Student: The target is an antitoxin Xre/MbcA/ParS-like toxin-binding domain-containing protein from Frondihabitans.

Target sequence: MTDEDLGSWDEYVGPFYDTAGVLRLLRMSANDLESLVKIQGVLRLITGDGMVVYPAFQFGSDGTPLPHLREALNCLNSSPSHGWGDALWLNAPEDDLDGLTPAQALRTDRFEEALLFASQAGSVRLS

Starting binder: SNMTDEEFVELSEAEIEAMSEEEKKNFRADKTSPNGDLIFLARSVEGFLKQLETLKEILKEAQ

Predicted complex (target, then binder):
């Protein structure tokens, strides 16, 4: 997409850390971060101009990554091409979650409800 | 205290209202904190404000 999409993904998903910022936040090595990304423990995005960024909403105030992210991505039927869409979904206030985003709900005892909504959204991707 | 509040730039509503149309059109926030490489990828004032609200929610959580 071109710069003409300025009001789309970036506005609703940000702000972000770059890779160095995440390494400092999580106090881990680059190899450990790569492993964490591979098992879907954190969400990594790439901008249209090739910058690697990590949405800040996925980290708690203490830096703790989202619990149940891998489960949510599986329910969403995610593939490598879905990253920005997944981030947008995770960070969008949901009326059926009383205004919580799915990411927020994953940190609470409503996480199973968030996973159900992820499955519903994921079924549209397959149908 | 991993991050402090003075490390992030905020724009007030008054500052936004005072911006010219050319300033709003060319607005770009690319900001990092001294304690981390936080980046705002916003090409509009509205987009910057949405990202700032997300950050504020993170910082307001039970700390």
């Amino acid at each position: 997409m071109t710069d003409e999409d300025l009001g789309s993904w970036d506005e609703y998903v940000g702000p972000f850390y770059d890779t160095a910022g995440v390494l400092r936040l999580l106090r881990m090595s680059a190899n450990d971060l790569e492993s964490l990304v591979k098992i879907q423990g954190v969400l990594r995005l790439i901008t249209g101009d090739g910058m690697v960024v990590y949405p800040a909403f996925q980290f708690g105030s203490d830096g703790t990554p989202l619990p149940h992210l891998r489960e949510a991505l599986n329910c969403l039927n995610s593939s490598p091409s879905h990253g920005w869409g997944d981030a947008l979904w995770l960070n969008a206030p949901e009326d059926d979650l009383d205004g919580l985003t799915p990411a927020q709900a994953l940190r609470t005892d409503r996480f199973e409800e968030a996973l159900l909504f992820a499955s519903q959204a994921g079924s549209v991707r397959l149908s | 205290s991993n991050m402090t509040d003075e490390e992030f730039v905020e724009l007030s509503e008054a500052e936004i209202e005072a911006m010219s149309e050319e300033e709003k059109k060319n607005f770009r926030a690319d900001k990092t904190s001294p304690n981390g490489d936080l980046i705002f990828l916003a090409r509009s004032v509205e987009g910057f404000l949405k990202q700032l609200e997300t950050l504020k929610e993170i910082l307001k959580e039970a700390q």

Every structure and outcome here is a computer prediction, not a measurement. Does binding rise after N35D+D37N in the binder?

Tutor: Yes, predicted binding rises sharply, making this the current lead. The starting design has no reliable docked position, but now N37 hydrogen-bonds to target R24. D35 makes no lasting contact, though either mutation could be contributing.

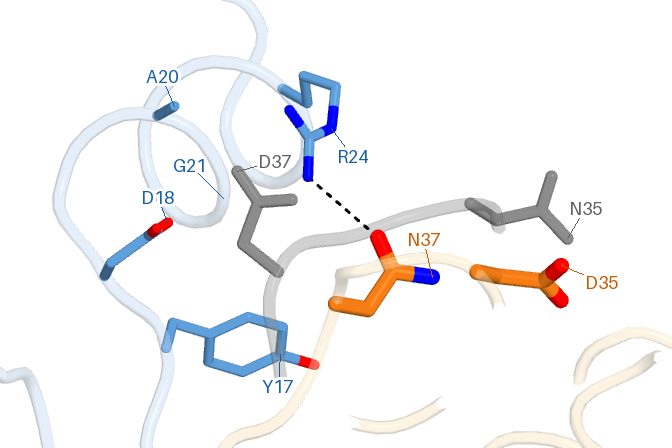
Binder mutations N35D+D37N near target Y17, D18 and R24, with old side chains gray, new ones orange and target residues blue. Only one of the repeated predictions is pictured each time, with dashes for its possible hydrogen bonds; the text follows the consensus of the predictions, so the two can differ.

Student: What would you expect from L41R+R43Y?

Tutor: Expect stronger binding, so both carry forward. On the binder's strand, L41 lay against target D10 and F16, while R41 forms salt bridges with D10 and D49, plausibly suiting this acidic patch. In the following loop, Y43 keeps the backbone hydrogen bond to target E11 and adds packing against it.

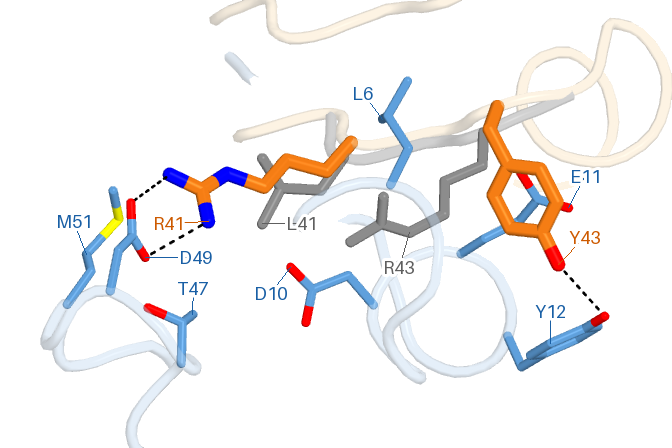
L41R+R43Y near target D10, E11 and D49.

Student: With R28Y+D35E+E57H, is the complex more or less stable?

Tutor: Much less stable in the prediction, with no convincing pose left. R28 only grazed target D3, and binder D35 and E57 had no regular contacts, so the interface doesn't explain the loss.

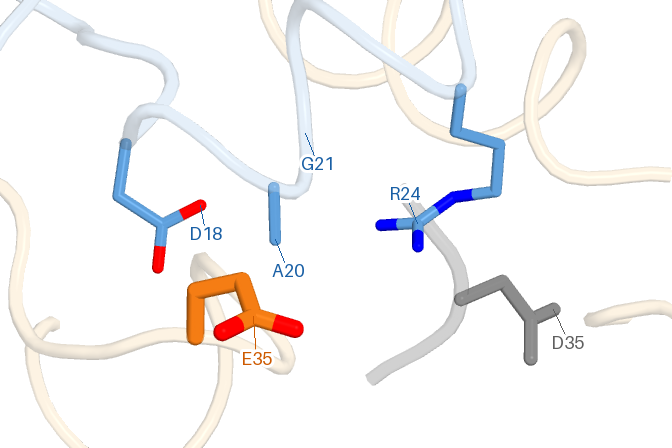
D35E, overlaid on the earlier design's pose, near target D18 and R24.

Student: Does binding rise after L11E+L38Y+E61Q?

Tutor: Yes, it is predicted to rise, and this becomes the current lead. Y38 keeps the leucine's packing on target P15 and Y17, reaches A56 and hydrogen-bonds to Y17, so a polar-tipped ring seems to suit this surface. Binder position 61 shifts from target S61 to R107, while position 11 stays off the interface. R41 also gains a hydrogen bond to target T47 and loses its packing on D10. No single mutation can take the credit.

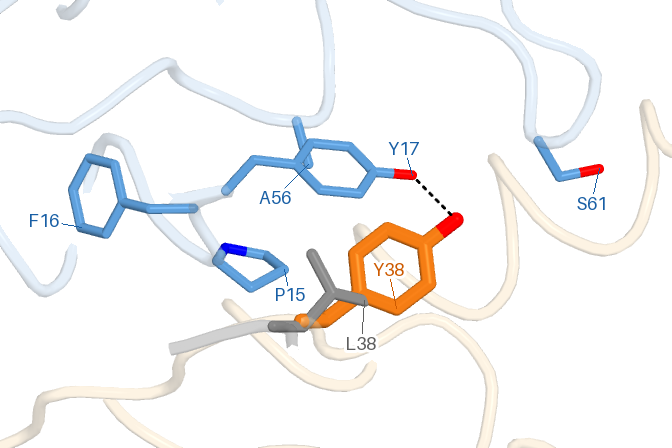
L38Y near target P15, Y17 and A56.

Student: What should I expect from I39L+F40M+Y43W?

Tutor: Expect much weaker binding. L39 and M40 keep their predecessors' partners, and W43 adds target D10 to G7 and E11. However, binder R41 loses its bond to target T47, and binder K50 leaves target Y12. The new shapes may seat the strand less well.

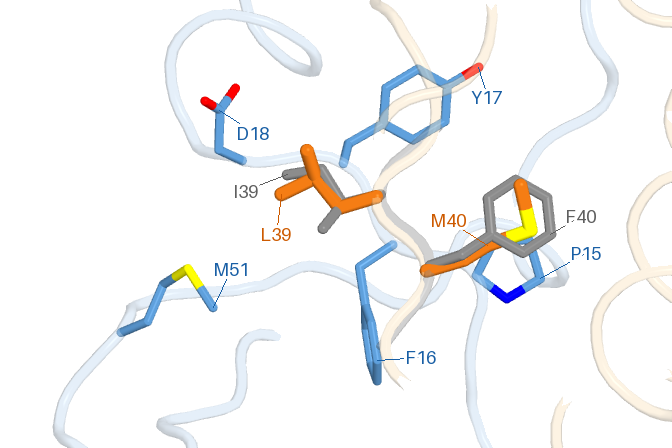
I39L+F40M near target P15, F16 and D18.

Student: Would E15I+R41L+Y43G make the complex more or less stable?

Tutor: Far less stable, as modelled. L41 trades the bonds to target T47 and D49 for packing on F16. G43 retains the backbone bond to target E11 but has no ring to rest on G7 and E11. Both losses probably matter, whereas binder position 15 stays clear of the target.

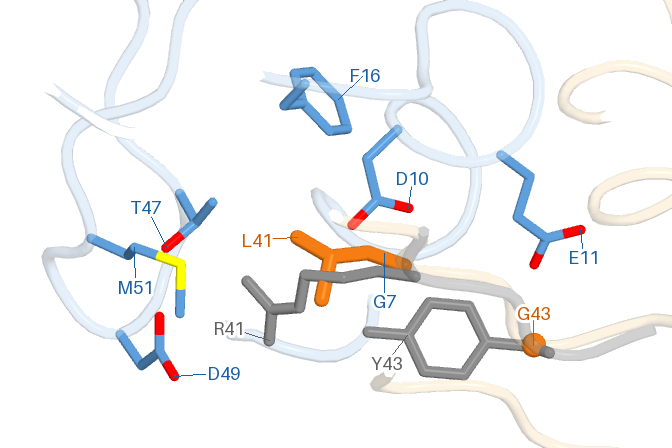
R41L+Y43G near target G7, E11, T47 and D49.

Student: Does F40M+Q51N raise binding?

Tutor: No, predicted binding falls steeply. M40 still meets target P15. On the binder's helix, Q51 packed on target E11, G14 and P15, but the shorter N51 packs only on G14 and bonds to E11's backbone. That may not repay the lost packing, and R41's bond to target T47 goes too.

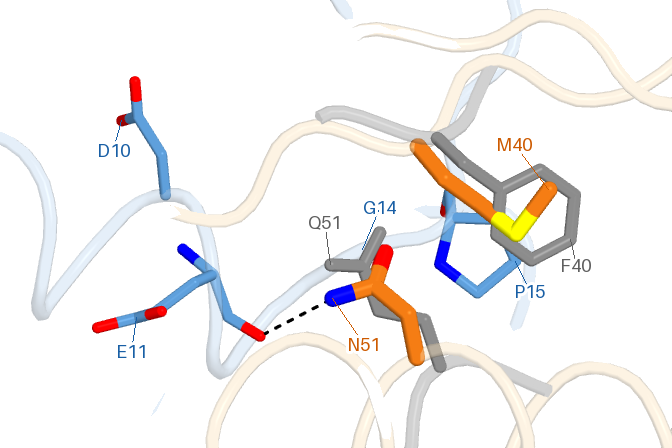
F40M+Q51N near target E11, G14 and P15.

Student: What would you expect with A42H+T54S?

Tutor: Much weaker binding is likely. A42 sat against target E11 and T54 against P15, and both replacements merely brush the target. Histidine may be too bulky for its spot, while serine lacks threonine's methyl group.

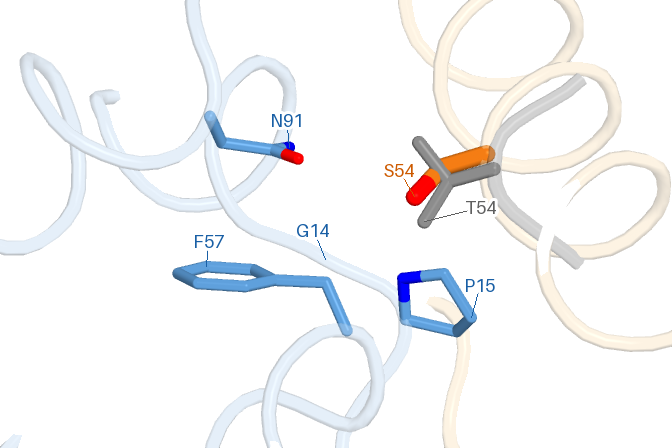
T54S near target G14, P15 and F57.

Student: Is the complex more or less stable with N37Q+T54V?

Tutor: About equally stable by prediction, so the current lead stays. Q37 lies against target R24 instead of hydrogen-bonding to it. V54, shaped like threonine but nonpolar, adds target F57 to P15, while binder I58 loses F57. The gains and losses may cancel.

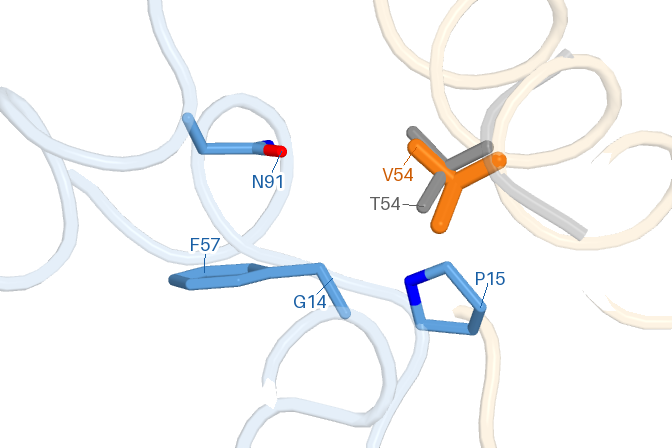
T54V near target P15 and F57.

Student: Does binding rise with Y38H+T54I+A62G?

Tutor: No, it is predicted to fall. H38 keeps target P15 and the bond to Y17 but no longer reaches A56, perhaps because its ring is smaller. I54 gains target F57 as binder I58 loses it, and G62 skims target S61 just as alanine did.

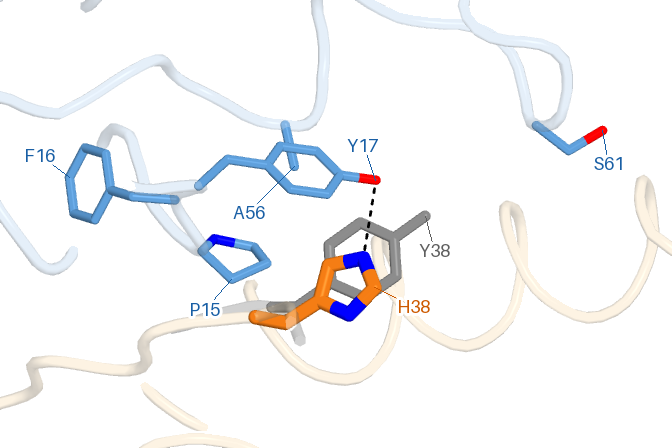
Y38H near target P15, Y17 and A56.

Student: What should I expect from Y38W+S44N+Q61R?

Tutor: Expect far weaker binding. W38 covers target P15 and Y17 but loses A56 and the hydrogen bond. Where Q61 packed on target R107, R61 brings two positive charges together, probably causing repulsion. N44 preserves serine's bonds to target E11.

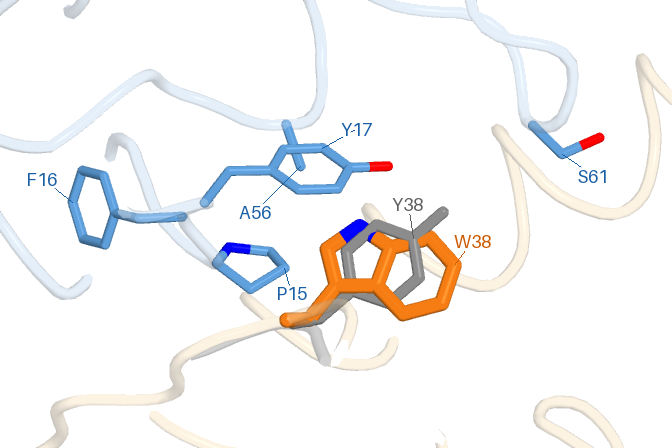
Y38W near target P15, Y17 and A56.

Student: Would I39L+E57V leave the complex more or less stable?

Tutor: Less stable, the prediction says. L39 keeps the backbone pairing with target F16, but its packing shifts from F16 and D18 to F16 and M51. V57 settles against target Q104, which glutamate hardly reached. These contacts offer no clear reason for the decline.

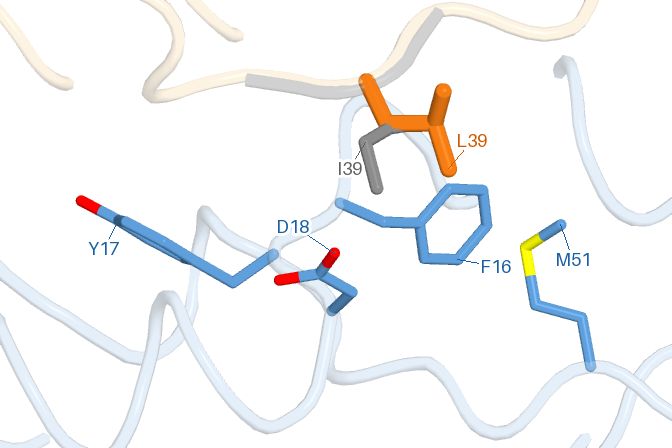
I39L near target F16, D18 and M51.

Student: Does binding rise after I39V+I58F+A62I?

Tutor: No, predicted binding drops so far that no dependable pose remains. I58 nestled among target A56, F57, G60 and S61, where phenylalanine might not fit, and V39 offers less bulk for F16 and D18. A62 hardly met the target. Without a pose, these explanations are guesses.

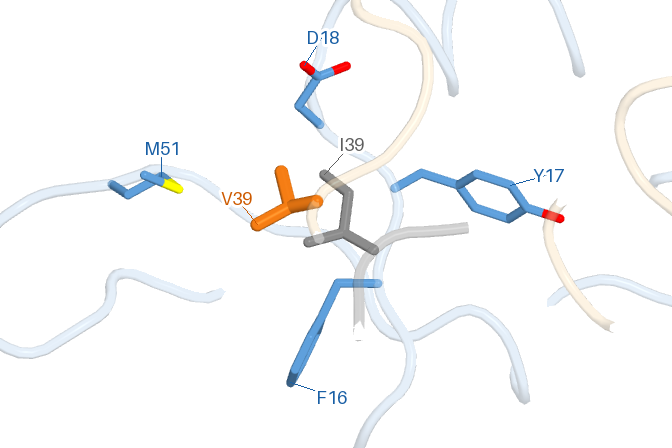
I39V near target F16 and D18.

Student: What would you expect from Y38L+Q51K?

Tutor: Expect much weaker binding. L38 gives up target A56 and the Y17 hydrogen bond. K51 keeps target G14 and P15 but moves from E11 to D10, bonding to its backbone. Binder A42 and Y43 also stop packing on target E11, suggesting a wider disturbance.

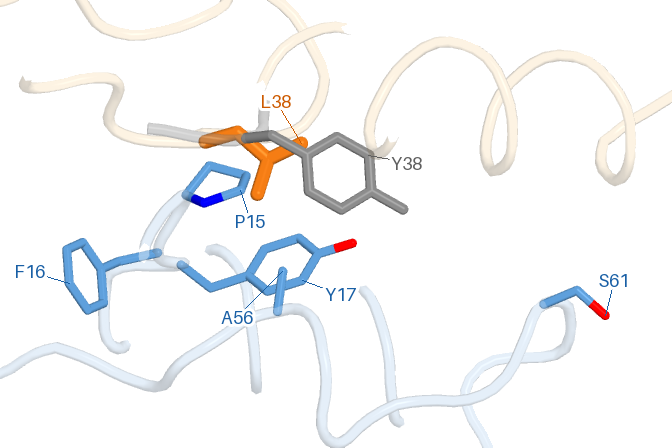
Y38L near target P15, Y17 and A56.

Student: And with Y38L+F40Y, is it more or less stable?

Tutor: Far less stable in the model. Y40 rests on target P15 as phenylalanine did, but L38 again lacks the A56 contact and Y17 bond, and R41 loses target T47. Removing Y38 is a likely cause, though the added hydroxyl at position 40 could also hurt.

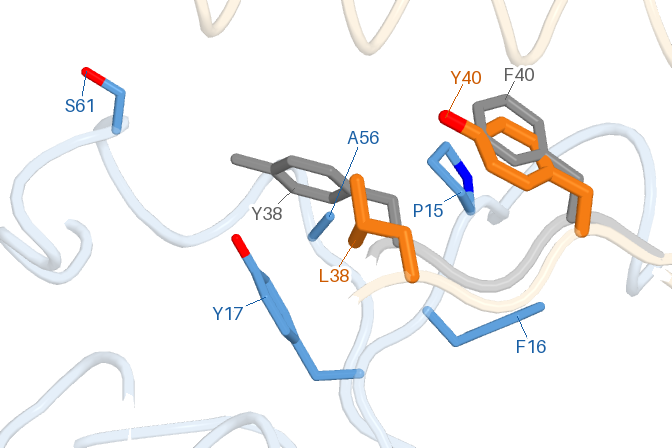
Y38L+F40Y near target P15, Y17 and A56.

Student: Does Y38I+R41N+Q63K raise binding?

Tutor: No, computed binding falls a long way. I38 keeps only the packing on target P15 and Y17. The shorter, neutral N41 bonds to target D10 instead of T47 and D49, probably a poor exchange for a salt bridge. Binder position 63 has no lasting contact either way.

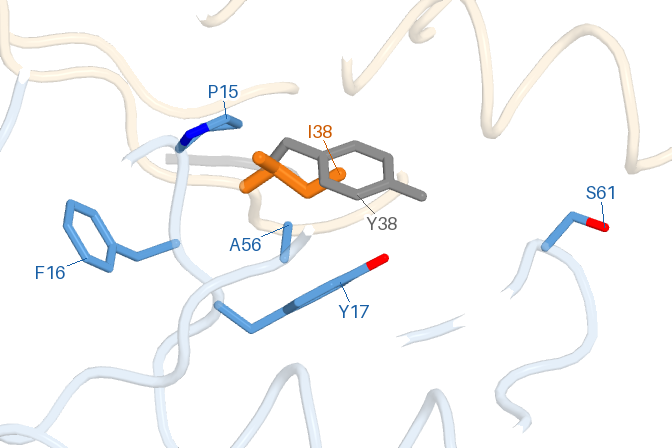
Y38I near target P15, Y17 and A56.

Student: What should I expect from I39Y+A62Y?

Tutor: Weaker binding is expected. Y62 goes from alanine's faint contact to packing on target G60, S61 and D62, with a hydrogen bond to D62. But Y39, while still paired with target F16, swaps D18 for M51, and R41 loses its bond to target T47. Those strand changes may outweigh the added contacts.

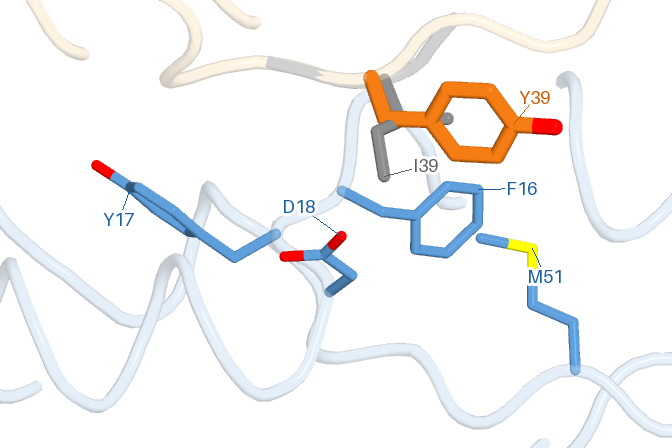
I39Y near target F16, D18 and M51.

Student: Which design is best overall?

Tutor: The one carrying N35D+D37N, L41R+R43Y and L11E+L38Y+E61Q. Its interface is confidently modelled, and its predicted binding is far stronger than the starting design's.

Final binder: SNMTDEEFVEESEAEIEAMSEEEKKNFRADKTSPDGNYIFRAYSVEGFLKQLETLKEILKQAQ

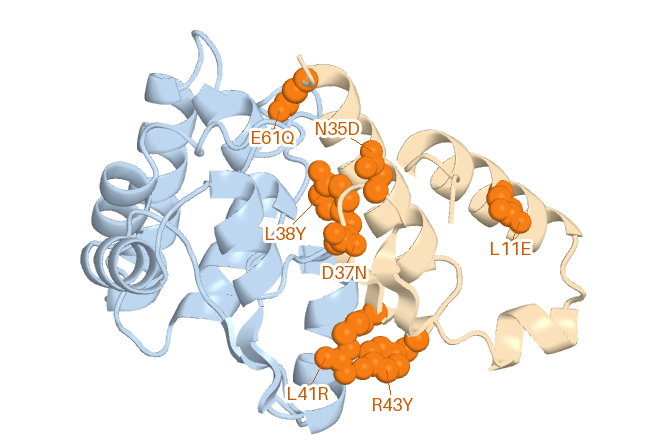
The whole final complex, with the target pale blue, the binder pale orange and side chains that differ from the start as orange spheres.

Student: So what does this target want from a binder?

Tutor: The predictions favor a strand that pairs with target F16 through the backbone of binder I39. Around it, they favor a neutral amide at 37 for target R24, tyrosine at 38 for P15, Y17 and A56, phenylalanine at 40 for P15, and arginine at 41 for T47 and D49. A small residue at 42, tyrosine at 43 and a hydrogen-bonding residue at 44 then hold target E11.

On the binder's helix, K50 meets target Y12, and Q51 spans target E11, G14 and P15. Position 54 seems to suit a compact branched side chain, threonine or valine, against P15. Isoleucine at 58 fills the patch around target F57, and neutral glutamine at 61 lies against target R107.

Because every variant combines mutations, each preference is an inference. Still, the predictions argue against replacing binder Y38, I39, F40, R41 or Q51, adding bulk at 42 or 58, stripping the ring from 43, or placing a positive charge beside target R107.